# Reading a Charged, Greasy Helix: Antibody Edits Against a Glutaredoxin Family Protein

This target offers an antibody a mixed surface. One helix carries several lysines and an arginine, with greasy side chains set among them, and a strand and loops lie alongside. A binder has to answer positive charge and cover oily patches at the same time, often with neighboring residues.

The target is a glutaredoxin family protein from Bacillaceae. The binder is an antibody Fv, a heavy and a light variable domain. Every structure and every verdict on binding here is computed; nothing was measured in a lab.

Target sequence: MNKKKLVMYSKDQCHLCKKAKEAVQPLLEEFDLIFEEIDIYQDDELIERYSLMIPVVEYEGEMLLYGQVTKDSLRKRLLKQMPID

Starting binder sequence: VH: QVQLQQPGAELVMPGASVKLSCKASGYTSTKAFMHWVKQRPGEGLEWIGEIHVGVGSTNDNQKFKGKATLTVDKSSSTAYMQLSSLTSEDSAVYYCAREEDLSSFLREEWYWGQGTSVTVSS VL: DIQMTQSPSSLSASLGGKVTITCKASQDISYYLAWYQHKPGKGPRLLIHYANNLEPGIPSRFSGSGSGRDYSFSISNLEPVDIATYYCLQFLGGYTFGAGTKLELK

Folding the sequences together gives this model.
């Protein structure tokens, strides 16, 4: 079984991105997630889509939050998206 | 569509505890959150906390730590809030409000109960 | 904890007029703010989500705006049905209601 992925679109020298990354860390263990950070400045399409929104956090292709990301707000969005056994 | 049933009124003694119920009926999701909100007579709304109805995870307002305890009974689709060590400051209307699954980005849609009027009397 | 300062605490306005209510957060809440209408004997009703998105079924005379810490809510062309208490609610971290604004007609 492959772990599900949490994706963050970001850039270097981004205060909100740093705070979002800190918020993500404890949730990776709690929800058994793989984390992927994507620098939007690698690709002009990513810049066009996300530059006014970063950081953007997605789960399974669905945007959970953008801009200000806190542990509690992100945790709540994950709980609303993830399957419950 | 979900419907929430709360008792209309509770009369309780100072120093006692009371457990308020909020029963959900109709279409109900295990991914929903139940919120609890306090309103004292003539005053505004005050958020107490929320509980995930599927797993029981809570997020509580610091002001209400030690006062309010949120639980859920998934088999009966009922959320509970226990208020402890009651004083006259706890006399208020207490609402439950159900927040359904995320259906669109950052939309927080709540369906409110009618409220339970709690009166703490001597 | 994020504090919300809502102004004014009460308003008196004429039918057909316009009112504006403000909420200021203790920190940048990045549009994580909703506006509610509360009438006696009823549960609160969501009017505006994410600072400026009008809920389905809410008349276009209701509007919201703002960013950062500072948010505004307006009702134009006031009607008697608009008599209520109005609240902002931040939902960036936990939930915090503003103290409310009671709207009355002159």

Binder residues carry the prefix H: or L:, numbered sequentially along each chain; residues without a prefix belong to the target. In the starting model, H:F33 covers K76, L79 and K80, H:E50 and H:E99 form salt bridges with lysines, and L:Y95 hydrogen-bonds to K76. Each trial edits the parent, the best design so far, and an edit is carried forward only if predicted to bind better.

## 1. H:T30I/H52F/S104Y with L:L92R

Q: In what direction, if any, would H:T30I/H52F/S104Y with L:L92R move binding to the target?

A: Upward, by prediction, and all four edits enter the parent. In CDR-H1, T30 only grazes I84, while I30 sits against it. In CDR-H2, H52 hydrogen-bonds to the backbone of L79; F52 gives that up to cover L79, K80 and I84. In CDR-H3, Y104 reaches M63 and Y66, where S104 has no steady contact. L:R92, in CDR-L3, trades Q68 for T70 and sits near K19, a like charge. The added greasy contact probably helps, but the trial can't divide the credit.

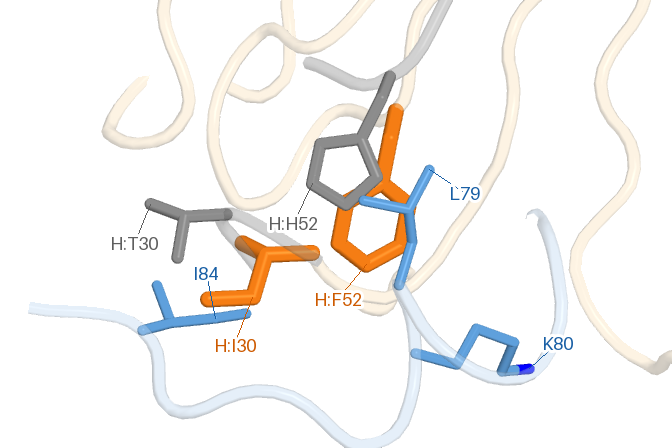
Close-up of H:H52F and H:T30I with target residues L79, K80 and I84; old side chains are gray, new ones orange and the target's residues blue. Dashes in these pictures mark polar contacts in a single prediction; the description keeps to bonds found in a majority of the models.

## 2. L:Y32A

Q: Would you expect L:Y32A to loosen this binder's hold on the target?

A: Yes, it is predicted to loosen greatly. In CDR-L1, the Y32 side chain hydrogen-bonds to the backbone of Q68 and V69 and covers Q68 and T70. Alanine has neither the hydroxyl nor the ring, which likely explains the loss. The model no longer places this region with confidence, so no new contacts can be read.

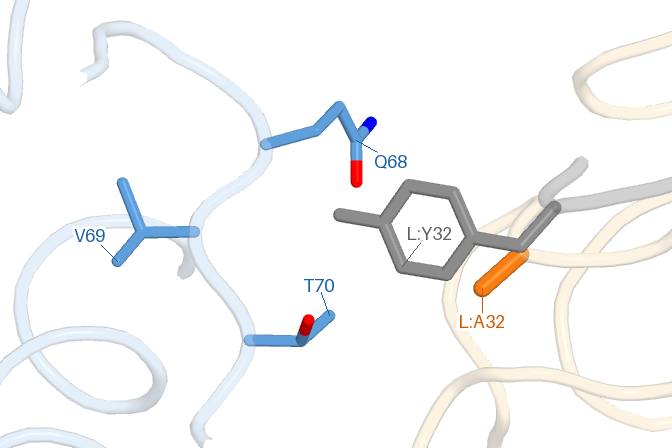
Close-up of L:Y32A with target residues Q68, V69 and T70.

## 3. H:E99R

Q: State how the H:E99R substitution alters the interaction between the binder and the target.

A: The interaction is greatly diminished, according to the prediction. E99, in CDR-H3, forms a salt bridge with K76. Arginine reverses the charge, so attraction probably becomes repulsion beside a lysine. The variant has no reliable modelled position, so its contacts are unknown.

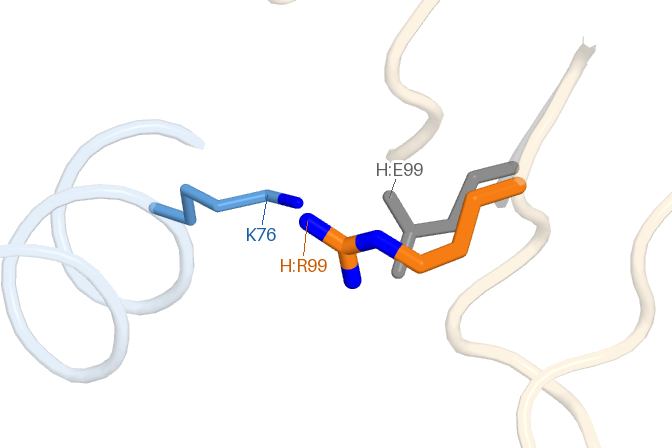
Close-up of H:E99R, the variant laid onto the earlier design's pose, with target residue K76.

## 4. H:L106N with L:S30Y

Q: Claim: the H:L106N with L:S30Y variant and the parent bind the target about equally. True or false?

A: False; the variant is predicted to bind far worse. In CDR-H3, L106 rests on L65 and S73, and N106 only brushes them. In CDR-L1, Y30 gains a hydrogen bond to K19 and lies against it. Elsewhere H:E50 no longer covers K76, H:S57 leaves L79, and H:E100 loses its backbone hydrogen bond to K80. Swapping a greasy side chain for a polar one is a plausible cause, though the two edits aren't separated.

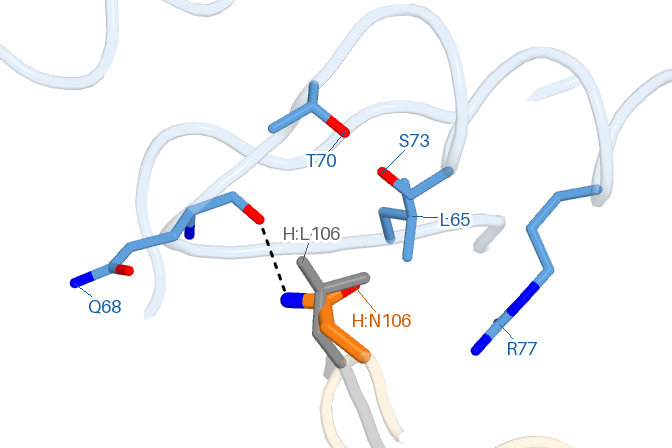
Close-up of H:L106N with target residues L65, Q68, T70, S73 and R77.

## 5. H:F33Q/L102Q

Q: With H:F33Q/L102Q in place, would the binder hold onto the target more firmly?

A: No, less firmly, the model predicts. F33 (CDR-H1) covers K76, L79 and K80; Q33 keeps only a hydrogen bond to K80. L102 (CDR-H3) covers K76, R77 and K80, and Q102 merely grazes K80. H:E50 also loses its salt bridge with K76. New salt bridges from H:D101 to K80 and H:E108 to K76 don't make up the difference, perhaps because so much greasy cover is gone.

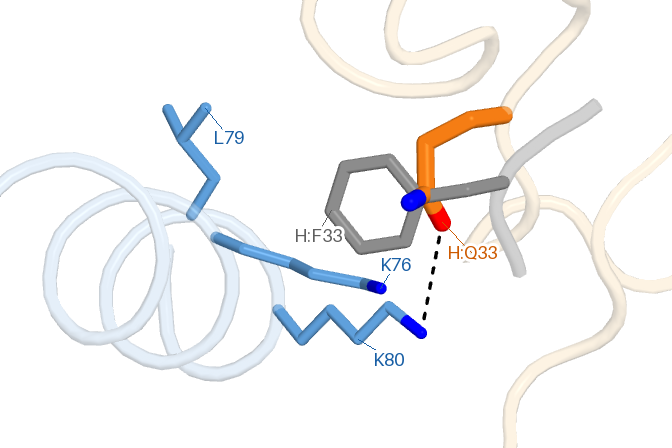
Close-up of H:F33Q with target residues K76, L79 and K80.

## 6. H:K31R/H35D/F52W/L102D

Q: In what direction, if any, would H:K31R/H35D/F52W/L102D move binding to the target?

A: Sharply downward, by prediction. In CDR-H1, R31 still hydrogen-bonds to the backbone of K80, but loses its own backbone's bond to K80 and its contact with I84. D35 gives up a faint touch on K76. In CDR-H2, W52 gains a hydrogen bond to the backbone of L79 but leaves I84. D102 loses all of L102's contacts with K76, R77 and K80. Its negative charge might seem suited to these basic residues, but it is probably too short to replace leucine's cover. Four edits together leave the blame shared.

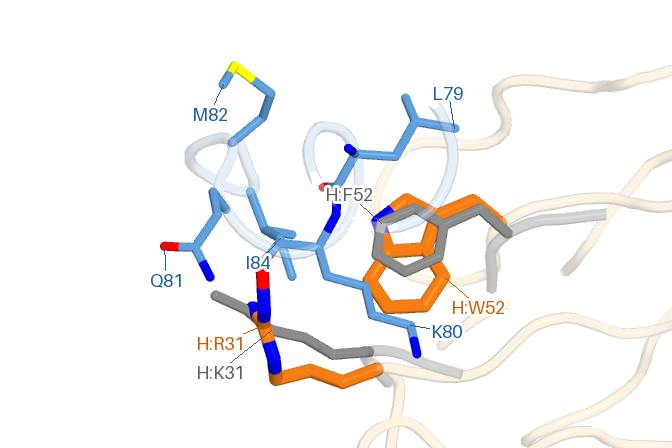
Close-up of H:K31R and H:F52W with target residues L79, K80, Q81, M82 and I84.

## 7. L:R92W/Y95F

Q: Would you expect L:R92W/Y95F to loosen this binder's hold on the target?

A: Yes, considerably, in the model's estimate. Both residues sit in CDR-L3. R92 lies on T70 near K19, and Y95 hydrogen-bonds to K76. Phenylalanine lacks the hydroxyl needed for that bond, a likely part of the loss. Neither new side chain is placed confidently, so the tryptophan's role stays open.

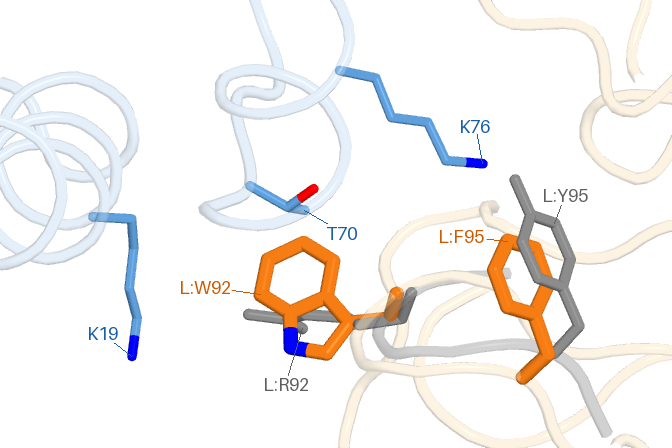
Close-up of L:R92W and L:Y95F with target residues K19, T70 and K76.

## 8. L:S30D

Q: State how the L:S30D substitution alters the interaction between the binder and the target.

A: The interaction is enhanced, according to the prediction, and D30 joins the parent. In CDR-L1, S30 only skims K19 and Q68. D30 forms a salt bridge with K19 and settles against Q68. L:Y32 gains contact with S73 but loses its hydrogen bond to the backbone of V69. With a single edit made, the new pairing of opposite charges is the likeliest reason.

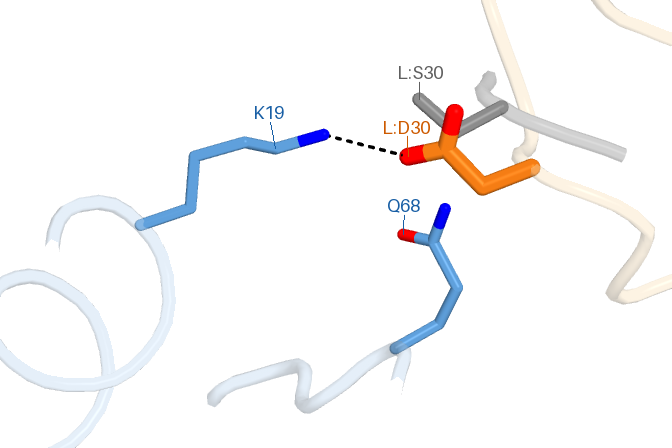
Close-up of L:S30D with target residues K19 and Q68.

## 9. H:S103R/Y104W

Q: Claim: the H:S103R/Y104W variant and the parent bind the target about equally. True or false?

A: False; the variant is predicted to bind worse. Both positions are in CDR-H3. S103 makes a backbone hydrogen bond to R77, and R103 has no steady contact. Y104 covers M63 and Y66, while W104 just grazes R77. H:L102 also pulls off K76. The two larger side chains may not fit the loop's earlier position.

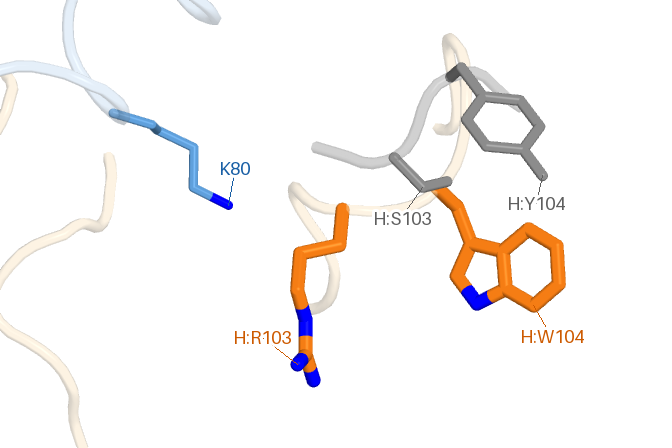
Close-up of H:S103R and H:Y104W, the old binder laid onto the new pose, with target residue K80.

## 10. H:I30L/S57T/Y104I with L:Y50I

Q: With H:I30L/S57T/Y104I and L:Y50I in place, would the binder hold onto the target more firmly?

A: No, far less firmly, the model predicts. L30 still meets I84, and I104 still meets M63 and Y66. In CDR-H2, T57 has a looser touch on L79 than S57 does. In CDR-L2, I50 loses a faint contact with Q68. H:K31 drops its backbone hydrogen bond to K80, and L:Y32 leaves S73. These modest changes don't account for so large a predicted drop.

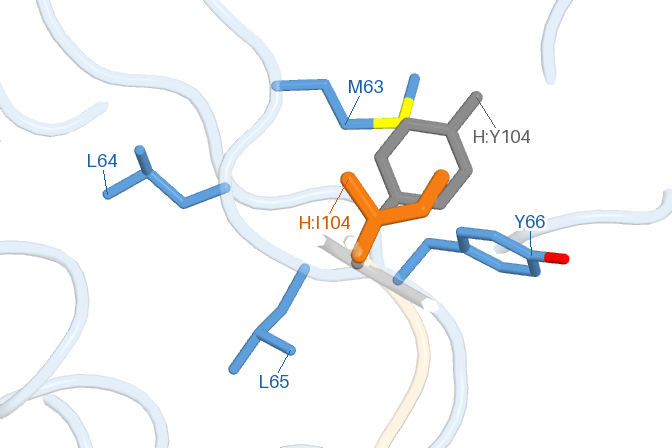
Close-up of H:Y104I with target residues M63, L64, L65 and Y66.

## 11. H:S57Y with L:Y50H

Q: In what direction, if any, would H:S57Y with L:Y50H move binding to the target?

A: Steeply downward, by prediction. Y57 covers R75 as well as L79, more than S57 manages. H50 loses the slight touch on Q68. Meanwhile H:K31 and H:E100 lose their backbone hydrogen bonds to K80, and H:L102 leaves K76. The bulkier tyrosine may disturb its neighbors, but L:Y50H could contribute too.

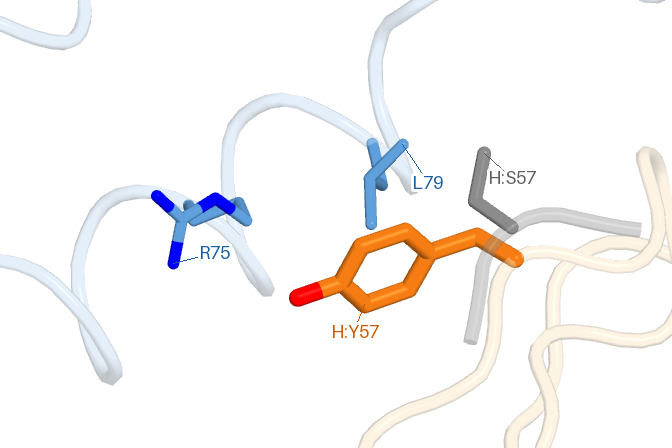
Close-up of H:S57Y with target residues R75 and L79.

## 12. H:F33Y

Q: Would you expect H:F33Y to loosen this binder's hold on the target?

A: Yes, by a wide margin in the prediction. Y33 gains a hydrogen bond to the backbone of K76 and still covers K76 and K80, but loses L79. Across the interface, L:D30 loses its salt bridge with K19 and L:Y32 its contact with S73. The added hydroxyl probably suits this greasy spot poorly, though that alone doesn't explain the distant losses.

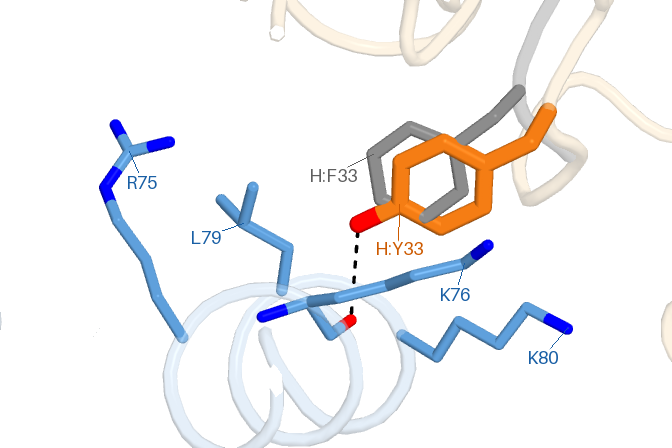
Close-up of H:F33Y with target residues R75, K76, L79 and K80.

## 13. H:Y104V with L:D30H/G94R/Y95E

Q: State how the H:Y104V with L:D30H/G94R/Y95E substitution alters the interaction between the binder and the target.

A: The interaction is greatly diminished, in the model's view. The parent has Y104 on M63 and Y66, D30 paired with K19, a backbone hydrogen bond from G94 to D72, and Y95 bonded to K76. None of the replacements is placed reliably. Losing D30's negative charge beside K19 likely hurts, but four edits changed together.

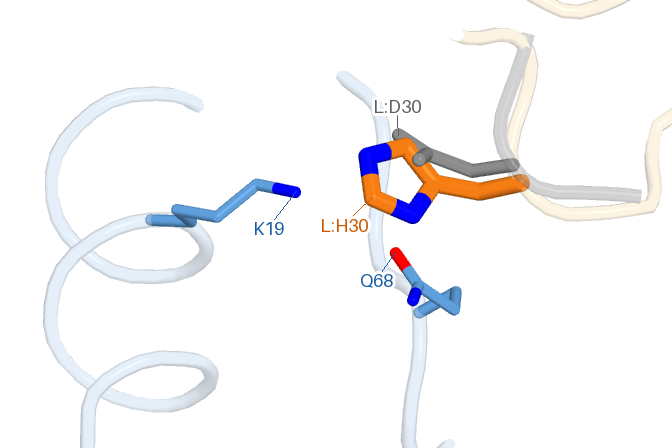
Close-up of L:D30H, the variant laid onto the earlier design's pose, with target residues K19 and Q68.

## 14. H:F52L/L102Q/Y104F with L:D30N

Q: Claim: the H:F52L/L102Q/Y104F with L:D30N variant and the parent bind the target about equally. True or false?

A: False; the variant is predicted to bind much worse. F52 covers L79, K80 and I84, L102 covers K76, R77 and K80, Y104 meets M63 and Y66, and D30 pairs with K19. Asparagine carries no charge to keep that last pairing, one plausible factor. The new side chains have no trustworthy positions, so the contacts can't say which edit matters most.

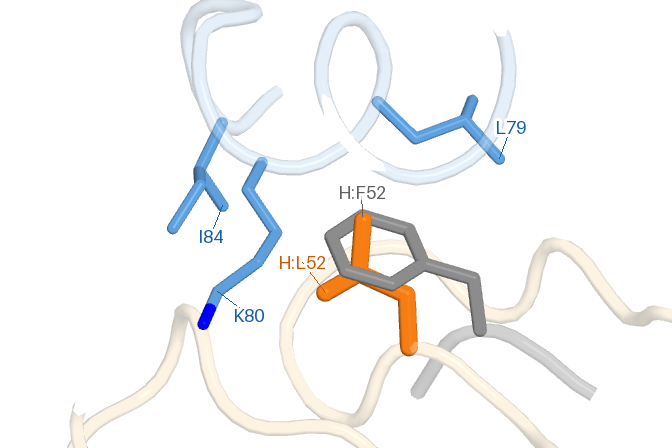
Close-up of H:F52L with target residues L79, K80 and I84.

## 15. H:L102I/Y104S with L:D30S/R92L

Q: With H:L102I/Y104S and L:D30S/R92L in place, would the binder hold onto the target more firmly?

A: No, far less firmly, by prediction. I102 and S104 have no steady contact, and S30 keeps Q68 but not the salt bridge with K19. L92 covers Q68 and T70 and adds a backbone hydrogen bond to T70. H:E99 also gains a salt bridge with K80, yet H:K31 loses all its contacts with K80. The lost contacts probably outweigh the gains.

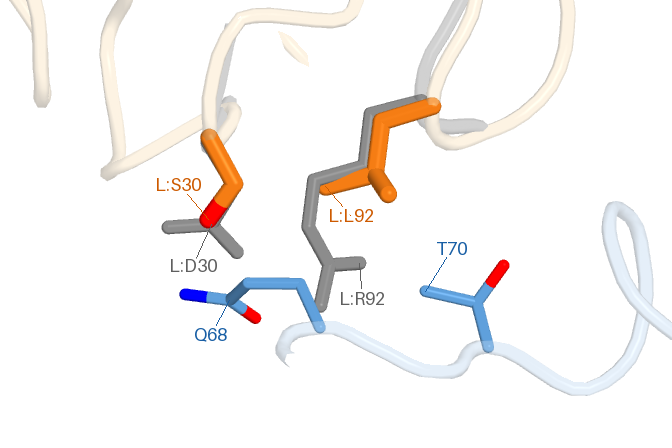
Close-up of L:D30S and L:R92L, the old binder laid onto the new pose, with target residues Q68 and T70.

## 16. H:Y104G with L:G93S

Q: In what direction, if any, would H:Y104G with L:G93S move binding to the target?

A: Upward, by prediction, and both edits enter the parent. G104 gives up M63 and Y66 and only brushes R77. S93, in CDR-L3, grazes D72 just as G93 does. H:S103 loses its backbone hydrogen bond to R77, while H:N59 gains a hydrogen bond to D72 and H:F105 comes to rest on Y66. Removing the bulky tyrosine may let the loop resettle, though the paired edit leaves this unproven.

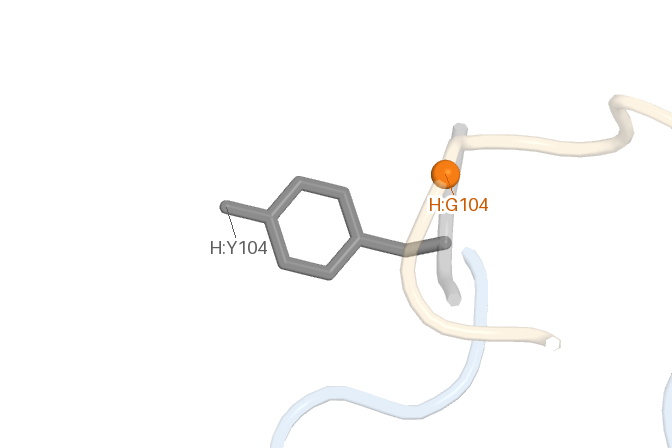
Close-up of H:Y104G, the old binder laid onto the new pose, with no target residue close enough to be drawn.

## The best design

This last parent is the overall best, predicted to bind far better than the start. It carries H:T30I/H52F/S104G and L:S30D/L92R/G93S.

Final binder sequence: VH: QVQLQQPGAELVMPGASVKLSCKASGYTSIKAFMHWVKQRPGEGLEWIGEIFVGVGSTNDNQKFKGKATLTVDKSSSTAYMQLSSLTSEDSAVYYCAREEDLSGFLREEWYWGQGTSVTVSS VL: DIQMTQSPSSLSASLGGKVTITCKASQDIDYYLAWYQHKPGKGPRLLIHYANNLEPGIPSRFSGSGSGRDYSFSISNLEPVDIATYYCLQFRSGYTFGAGTKLELK

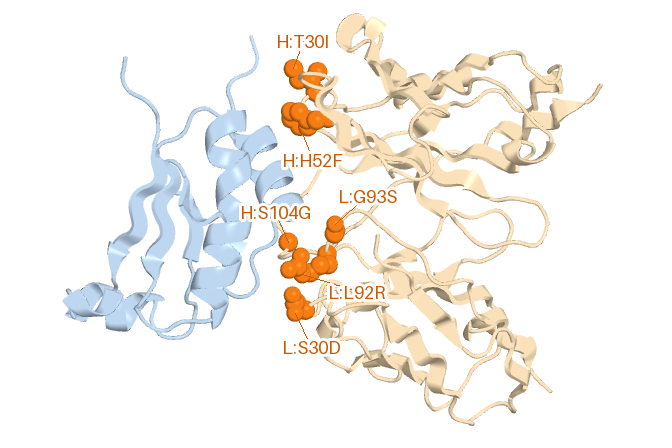
The whole final complex, target pale blue and binder pale orange, with side chains that differ from the start as orange spheres.

## What this target wants from a binder

The predictions favor a greasy heavy-chain center with acids beside it. H:F33 should stay phenylalanine: even tyrosine, tried alone, is predicted to cost a great deal. F52 and L102 cover the helix's lysines and L79, and every bundle that replaced either fared worse, though none isolates them. H:E99 should stay negative to face K76.

On the light chain, position 30 wants an acid for K19, and L:Y32 needs its ring and hydroxyl at the Q68 loop. Keeping L:Y95, which bonds to K76, looks prudent, but it was only changed alongside other edits.

H:104 is less settled. Tyrosine and glycine both arrived in improved bundles, while serine, the starting residue, fared badly when it returned with other edits. L:R92 also came in with a successful group despite sitting near K19, so its own value is unknown. Above all, avoid positive charge at H:99 and the loss of L:Y32's side chain, and don't assume that an extra hydrogen bond repays lost greasy cover.